The target is a Cro/Cl family transcriptional regulator from Enterobacterales.

Target sequence: MLKRDLISHFGTATAAAKALGVSKSTVSLWKEIVPWQYALLAEKQTDGALTFDSKSYDKTNESAA

Starting antibody Fv, numbered sequentially along each chain: VH: QVQLVQSGAEVKKPGSSVKVSCKASGGSSTDYAIHWVRQAPGQGLEYLGMIYIGFGLPTYNEKFKGRVTITADKSTSTAYMELSSLRSEDTAVYYCARRDSGEVGISLAYWGQGTMVTVSS VL: DVVMTQSPLSLPVTLGQPASISCRSSQSLLTFNGDNLLYWFQQRPGQSPRRLIYKASNRDSGVPDRFSGSGSGTDFTLKISRVEAEDVGVYYCMQSSHFPPTFGQGTKLEIK

Here is the predicted structure of the unmutated complex.
């Protein structure tokens, strides 16, 4: 799950943080990818509009491709 | 076979609270979110928030945060919406709704029958 | 919040004639999956809303083929090719590409 897509769905980093029960500064510390625990939570909190993609969190995919 | 059955109509005084129930049946109802939408008489539709019955964590429209509380009881497949500090402008039909299986996002394929809440002095 | 603007708000139509309802969003509804999360609902007098169209252009089961949805991004249209008496009611568009979901004001379709 891209952080950009999470923020686009909720409108702002602050709104995304509220939806996930974390501070805005916690969201700001994330790099390009939402941490997997919060990606699973965001999937529930958006009724599946944002999806957890295990490929984003599986480093072995690079070696197999 | 998805069915959403809501509690009956309510008449409330200003400053009180109301709690509307929505019982979901058919399929794996606890695997889906229940959404709450209201409609004032002669007016359009307004989204309040949602909860996954099986997960129990709500998401609110910020417009209503602090006055709306959404809860669930997974043993009965029932979602609840409670609105506090009622005003006359809260007079509306309150609907619950759910997406279809195989869809993603907030798509509102199935609707409850609606619950009329009247706030009058 | 994303503002959804419907036009017209009142739509008197002669039986058997076409009808067209416009819905415009203040932001693009195109998601990263390539979907526009735009929905059309019909509300007959005294009834709950009924979904007609999902993801801009897909008809729900049991919806007559005279109903069609089109559009992408910010501009969407619901068309009824030949209006029937049973089509009387209020039509709403809704977006859910952005939280919270938001609705258009409604278009009241009446037979003149």
């Amino acid at each position: 799950m891209l952080k950009r897509d999470l923020i686009s769905h909720f409108g702002t980093a602050t709104a995304a943080a509220k939806a996930l029960g974390v501070s805005k500064s916690t969201v700001s510390l994330w790099k390009e990818i939402v941490p997997w625990q919060y990606a699973l939570l965001a999937e529930k909190q958006t009724d599946g509009a944002l999806t957890f993609d295990s490929k984003s969190y599986d480093k072995t995919n690079e070696s197999a491709a | 076979q998805v069915q959403l059955v809501q509690s009956g109509a309510e008449v409330k005084k200003p400053g009180s609270s109301v709690k509307v129930s929505c019982k979901a049946s058919g399929g794996s109802s606890t695997d889906y979110a229940i959404h709450w939408v209201r409609q004032a008489p002669g007016q359009g539709l307004e989204y309040l928030g949602m909860i996954y019955i099986g997960f129990g964590l709500p998401t609110y429209n910020e417009k209503f945060k602090g006055r709306v509380t959404i809860t669930a009881d997974k043993s009965t497949s029932t979602a609840y919406m409670e609105l506090s500090s009622l005003r006359s402008e809260d007079t509306a039909v309150y609907y619950c709704a759910r997406r279809d299986s195989g869809e993603v996002g907030i798509s509102l394929a199935y609707w409850g029958q609606g619950t009329m809440v009247t706030v009058s002095s | 919040d994303v503002v959804m603007t419907q036009s017209p708000l009142s739509l008197p139509v002669t039986l058997g004639q076409p009808a067209s309802i416009s819905c415009r969003s203040s932001q693009s509804l195109l998601t990263f999956n390539g979907d526009n999360l735009l929905y059309w609902f019909q509300q007959r007098p005294g009834q709950s809303p009924r979904r007609l169209i999902y993801k801009a252009s897909n008809r729900d089961s049991g919806v007559p083929d005279r109903f069609s949805g089109s559009g992408s991004g910010t501009d969407f249209t619901l068309k009824i090719s030949r209006v029937e008496a049973e089509d009387v009611g209020v039509y709403y568009c809704m977006q859910s590409s952005h939280f919270p979901p938001t609705f258009g004001q409604g278009t009241k379709l009446e037979i003149k």

All structures and binding outcomes here come from computation, and none from measurement.

VH Pro58Thr/VL Asn33Arg is predicted to be strongly favorable for binding and becomes the parent. The starting Fv has no reliable placement on the target. In the variant, the VH Thr58 backbone hydrogen-bonds to target Gln45, and VL Arg33 to target Thr51 and the Gly48 and Ala49 backbone. Removing proline frees a backbone amide and arginine adds reach, so either swap could contribute.

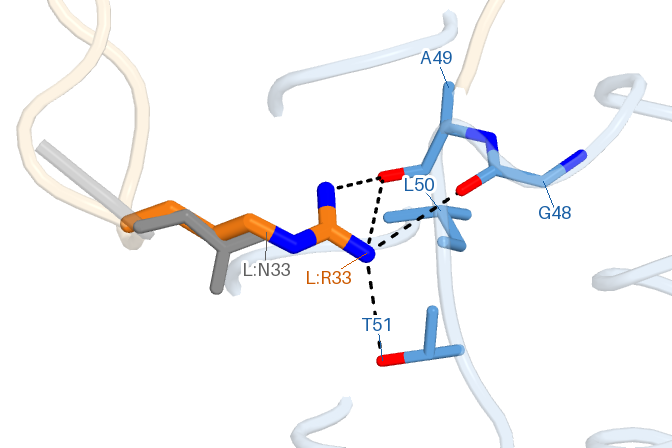
VL Asn33Arg beside target Gly48, Ala49 and Thr51, with the old side chain gray, the new one orange and target residues blue. Here and below, any dashes link polar atoms that lie close in one sampled model; the discussion ignores those that don't recur across predictions.

Scoring VH Val104Pro/VL Phe99Tyr suggests much poorer binding. In the parent, VH Val104 only grazes target Asp47 and Gly48, whereas VL Phe99 lies against target His9 and Phe10. The variant cannot be docked reliably, perhaps because that aromatic contact accommodates a hydroxyl poorly.

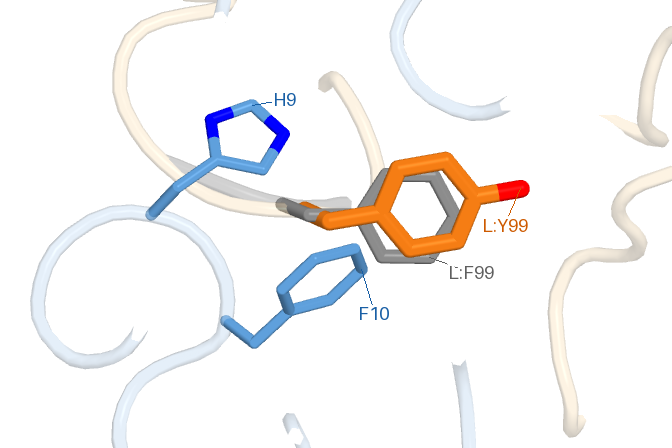
VL Phe99Tyr with target His9 and Phe10.

If the binder takes on VH Met50Asn, its predicted engagement is severely impaired. Methionine rests against target Gln45 and Asp47, and with asparagine no convincing complex emerges. The shorter, polar side chain probably cannot supply the same packing.

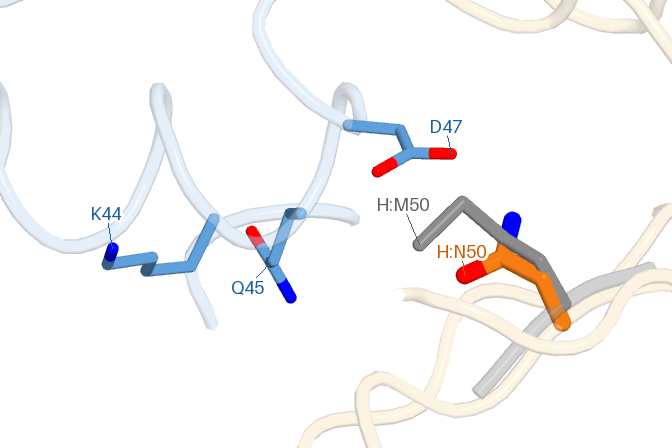
VH Met50Asn with target Lys44, Gln45 and Asp47.

Assuming the binder acquires VH Thr59Asn/VL Phe32Tyr, the complex is expected to be far less stable. In the parent, VH Thr59 hydrogen-bonds to the target Gln45 backbone, and VL Phe32 sits against target Asp5 and Leu50. The variant's placement is uncertain; asparagine may fail to reproduce threonine's bonding geometry.

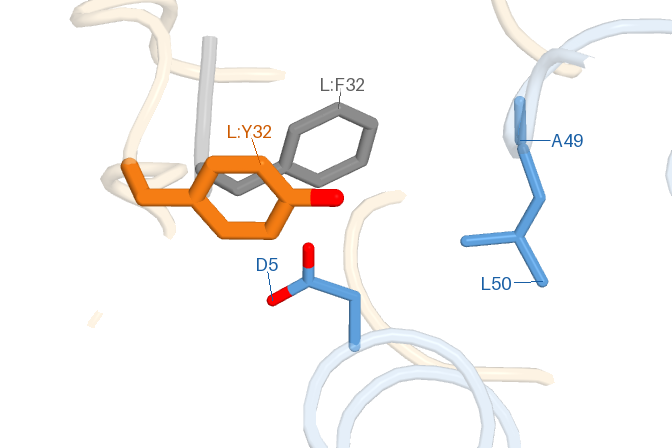
VL Phe32Tyr, overlaid on the parent's pose, with target Asp5 and Leu50.

VH Tyr52Ile/VL Arg33Leu is computed to be strongly unfavorable. The swaps remove a ring lying against target Lys44 and the arginine that bonds to target Gly48, Ala49 and Thr51, leaving no clear binding mode. Leucine's side chain cannot form those bonds, though either loss could matter.

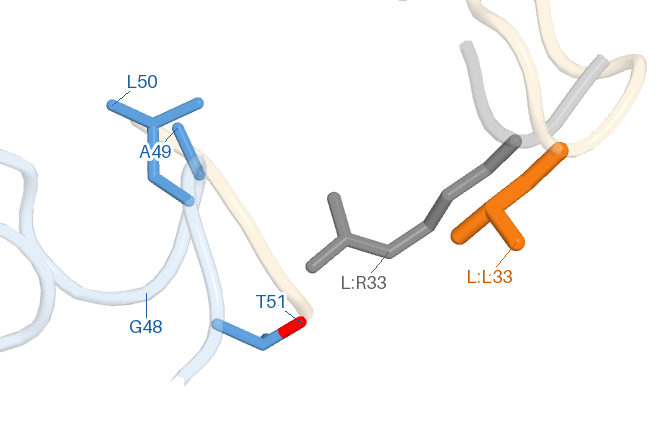
VL Arg33Leu, overlaid on the parent's pose, with target Gly48, Ala49 and Thr51.

Modelling VH Ala33Thr/VL Phe32Tyr/VL Phe99Tyr suggests much poorer binding. VH Thr33 bonds to target Asp47 through its side chain, where alanine used its backbone, and VH Arg99 loses its bond to that aspartate's backbone. VL Tyr32 gains hydrogen bonds to target Thr51 but leaves Leu50, while VL Tyr99 gives up packing against target His9. The losses apparently outweigh the new bonds.

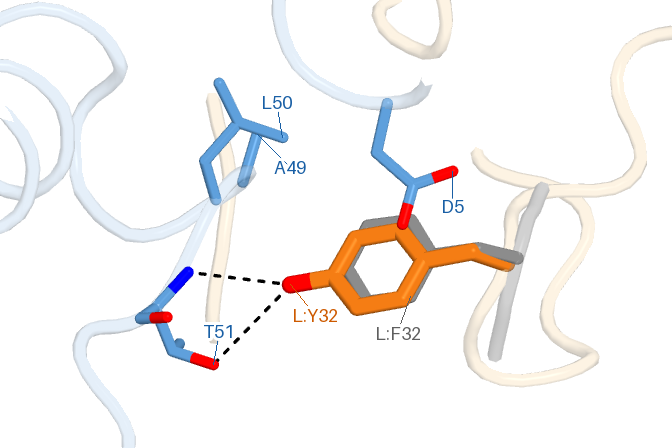
VL Phe32Tyr with target Asp5, Leu50 and Thr51.

With VH His35Tyr/VH Ile106His/VL Ser97Gln, predicted engagement is impaired. The binder docks differently, and two formerly marginal positions form hydrogen bonds: VH His106 to target His9, and the VL Gln97 backbone to target Ser8. However, VH Tyr35 finds no lasting contact where histidine bonded to target Asp47, which may be the greater cost.

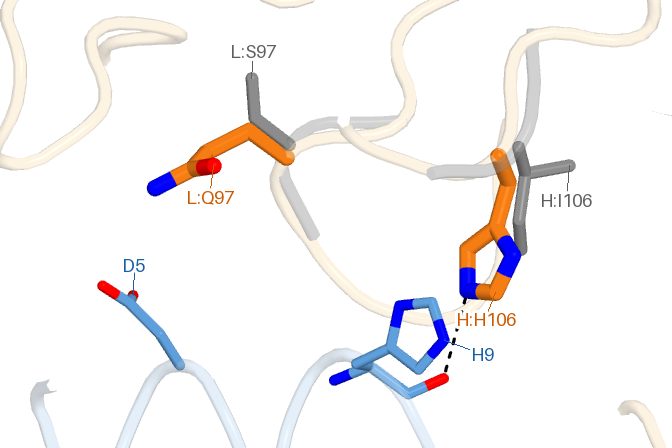
VH Ile106His/VL Ser97Gln with target Asp5 and His9, the parent overlaid on the variant's pose.

Given VH Val104Pro/VH Ile106Pro/VL Phe32Tyr, the complex is expected to be more stable, and this variant becomes the parent. VL Tyr32 keeps the ring against target Asp5 and Leu50 and adds hydrogen bonds to the Thr51 side chain and backbone. Both prolines, like their predecessors, only brush the target around Asp47, but may stiffen CDR-H3. The gain comes despite lost bonds from VH Ala33 to target Asp47 and from VL Arg33 to the target backbone, and despite VH Lys65 nearing the like-charged target Lys18.

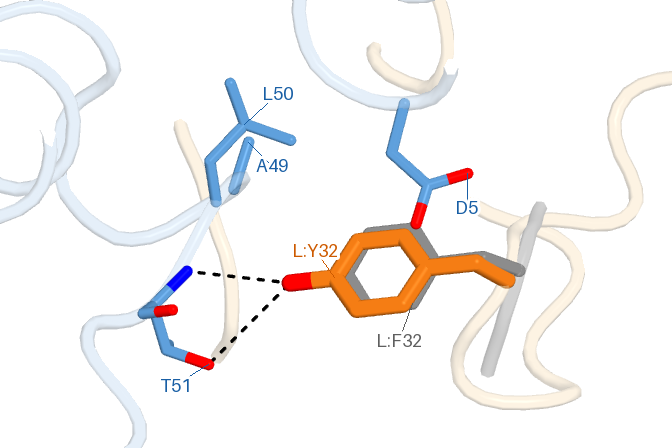
VL Phe32Tyr with target Asp5, Ala49, Leu50 and Thr51.

VH Phe55Ile/VH Thr58Ser/VH Arg99Trp is predicted to be highly unfavorable. In the parent, VH Phe55 leans on target Lys44, VH Thr58 skims target Gln45, and VH Arg99 forms a salt bridge with target Asp47. The variant lacks a dependable docking, plausibly because bulky, neutral tryptophan cannot replace that charge pair.

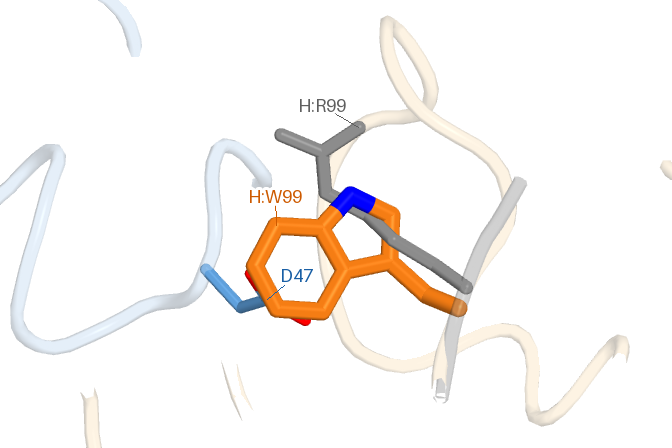
VH Arg99Trp, overlaid on the parent's pose, with target Asp47.

Scoring VH Ala33His suggests better binding, and the swap is carried forward. Alanine merely rests against target Asp47, whereas histidine packs against both Lys44 and Asp47, hydrogen-bonding to the backbone of the first and the side chain of the second. VH Met50 moves from target Gln45 to Thr46. The polar ring seems to more than repay the loss of a VH Tyr52 hydrogen bond and VH Phe55 packing at target Lys44.

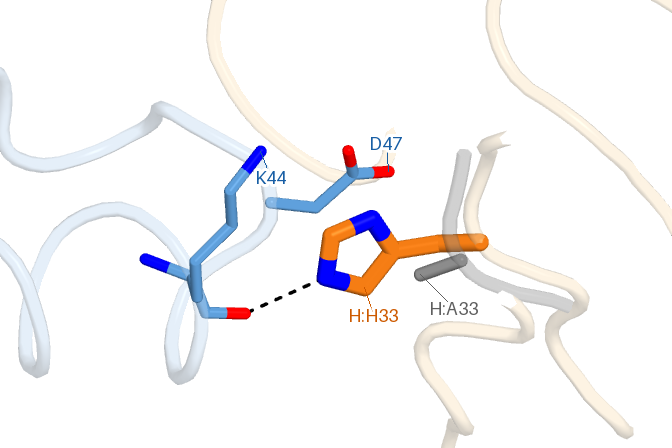
VH Ala33His with target Lys44 and Asp47.

If the binder takes on VH Leu57Ile/VL Phe99Tyr, its modelled engagement is impaired. Isoleucine covers target Leu41, Lys44 and Gln45 as leucine does, but nearby VH Thr59 loses a hydrogen bond to that glutamine. VL Tyr99 again keeps the backbone bond to target His9 without packing against it. Either loss could explain the decline.

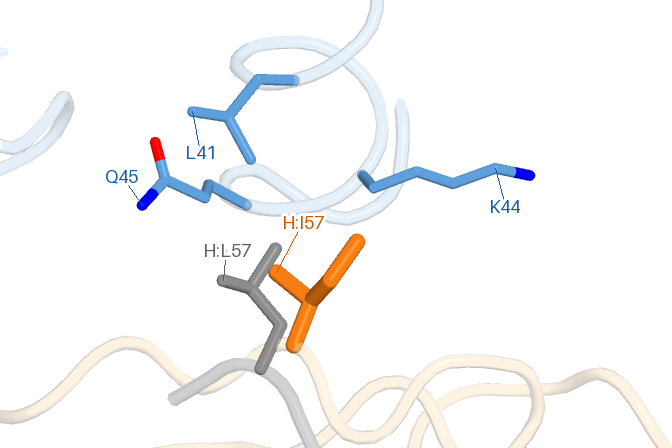
VH Leu57Ile with target Leu41, Lys44 and Gln45.

Assuming the binder acquires VH Leu57Asn/VH Pro104Asn, the complex is predicted to be more stable, making this the parent. VH Asn57 trades leucine's packing for a hydrogen bond to target Gln45. VH Asn104 replaces a glancing contact with packing against target Gly48 and a bond to its backbone. The VH Thr58 backbone also bonds to target Gln45 again, as does VL Arg33 to target Thr51. Small amides appear to suit these polar groups, although neither swap is tested alone.

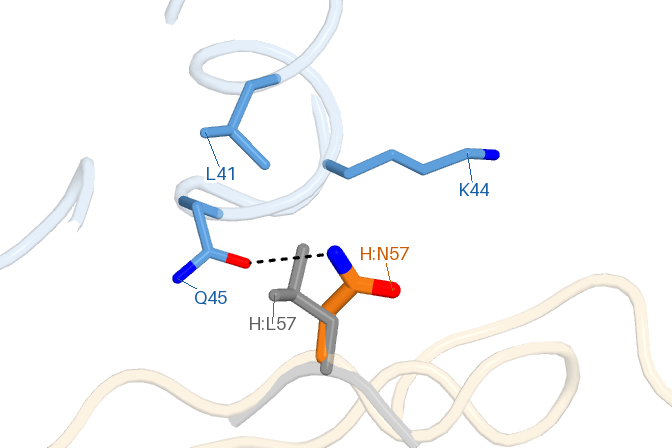
VH Leu57Asn with target Leu41, Lys44 and Gln45.

VH Arg99Asp/VL Tyr32Phe is computed to be strongly unfavorable, with no credible docked structure. The first swap replaces the salt-bridge partner of target Asp47 with a like charge, probably repelling it. The second removes the hydroxyl that bonds to target Thr51.

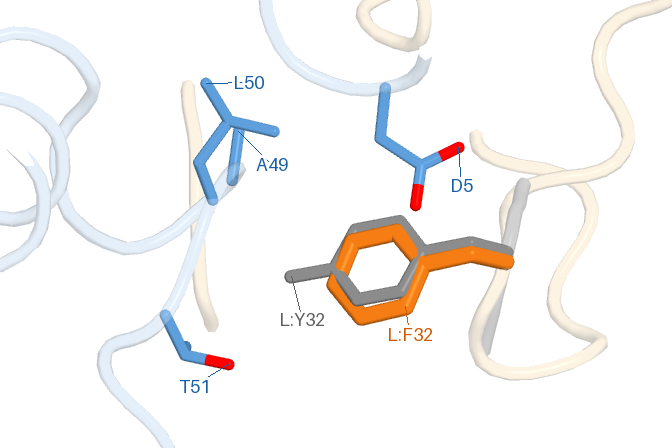
VL Tyr32Phe, overlaid on the parent's pose, with target Asp5, Leu50 and Thr51.

Modelling VH His33Thr/VH Met50Tyr/VL Ser97Leu suggests far poorer binding and leaves the orientation unresolved. Threonine is probably too short to span target Lys44 and Asp47 as histidine does, and tyrosine may crowd methionine's place against target Gln45 and Thr46. VL Ser97 bonds to target His9 through its backbone, so the contacts say little about leucine's effect.

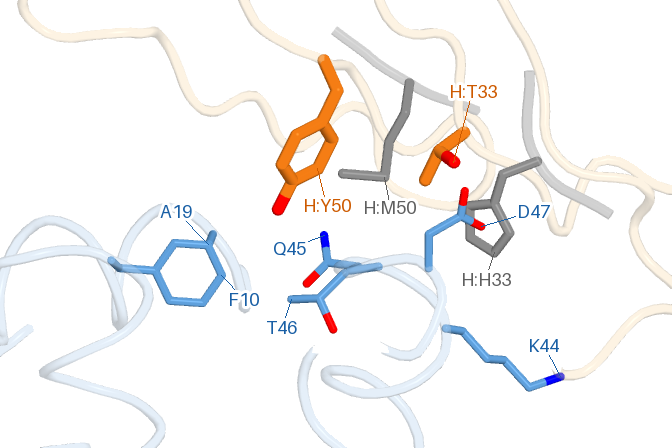
VH His33Thr/VH Met50Tyr with target Lys44, Gln45, Thr46 and Asp47.

With VH Pro106Lys/VL Arg33Ser, predicted engagement is severely impaired. VH Lys106 lacks even proline's light contact, and VL Ser33 bonds to target Asp5, where arginine held Ala49 and Thr51. The binder shifts, and VH Met50, Thr58 and Thr59 lose contacts with target Gln45. New bonds elsewhere apparently do not compensate.

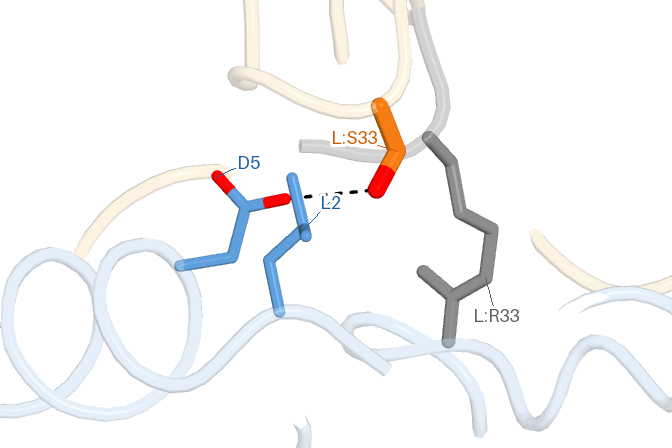
VL Arg33Ser with target Leu2 and Asp5, the parent overlaid on the variant's pose.

The best design, predicted to bind far better than the start, carries VH Ala33His/Leu57Asn/Pro58Thr/Val104Asn/Ile106Pro and VL Phe32Tyr/Asn33Arg.

Final sequence: VH: QVQLVQSGAEVKKPGSSVKVSCKASGGSSTDYHIHWVRQAPGQGLEYLGMIYIGFGNTTYNEKFKGRVTITADKSTSTAYMELSSLRSEDTAVYYCARRDSGENGPSLAYWGQGTMVTVSS VL: DVVMTQSPLSLPVTLGQPASISCRSSQSLLTYRGDNLLYWFQQRPGQSPRRLIYKASNRDSGVPDRFSGSGSGTDFTLKISRVEAEDVGVYYCMQSSHFPPTFGQGTKLEIK

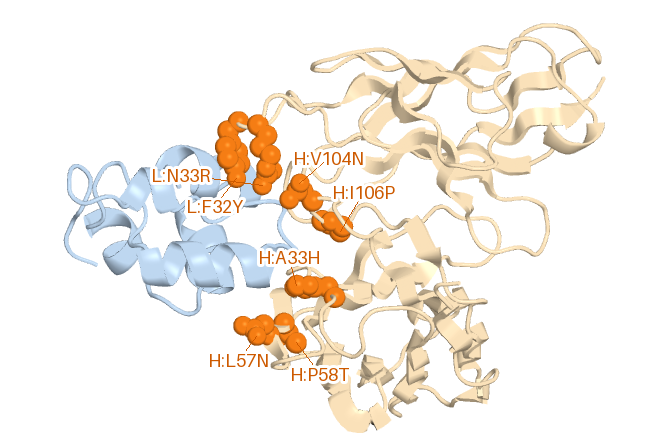
The final complex, with the target pale blue, the binder pale orange and side chains differing from the start as orange spheres.

The predictions favor a binder that surrounds target Asp47 with positive charge and polar rings, supplied by VH Arg99, His33 and His35. Around target Lys44 and Gln45, they favor packing from aromatic VH Tyr52 and flexible VH Met50, with hydrogen bonds from VH Asn57, Thr58 and Thr59. The target loop from Gly48 to Thr51 suits hydrogen-bond donors, here VH Asn104, VL Tyr32 and VL Arg33, while target His9 and Phe10 suit the plain ring of VL Phe99.

They disfavor asparagine at VH 50 and, on evidence from combined swaps only, tyrosine at VL 99 and removal of VH Arg99 or VL Arg33. New hydrogen bonds that come at the cost of a displaced binder are also best avoided.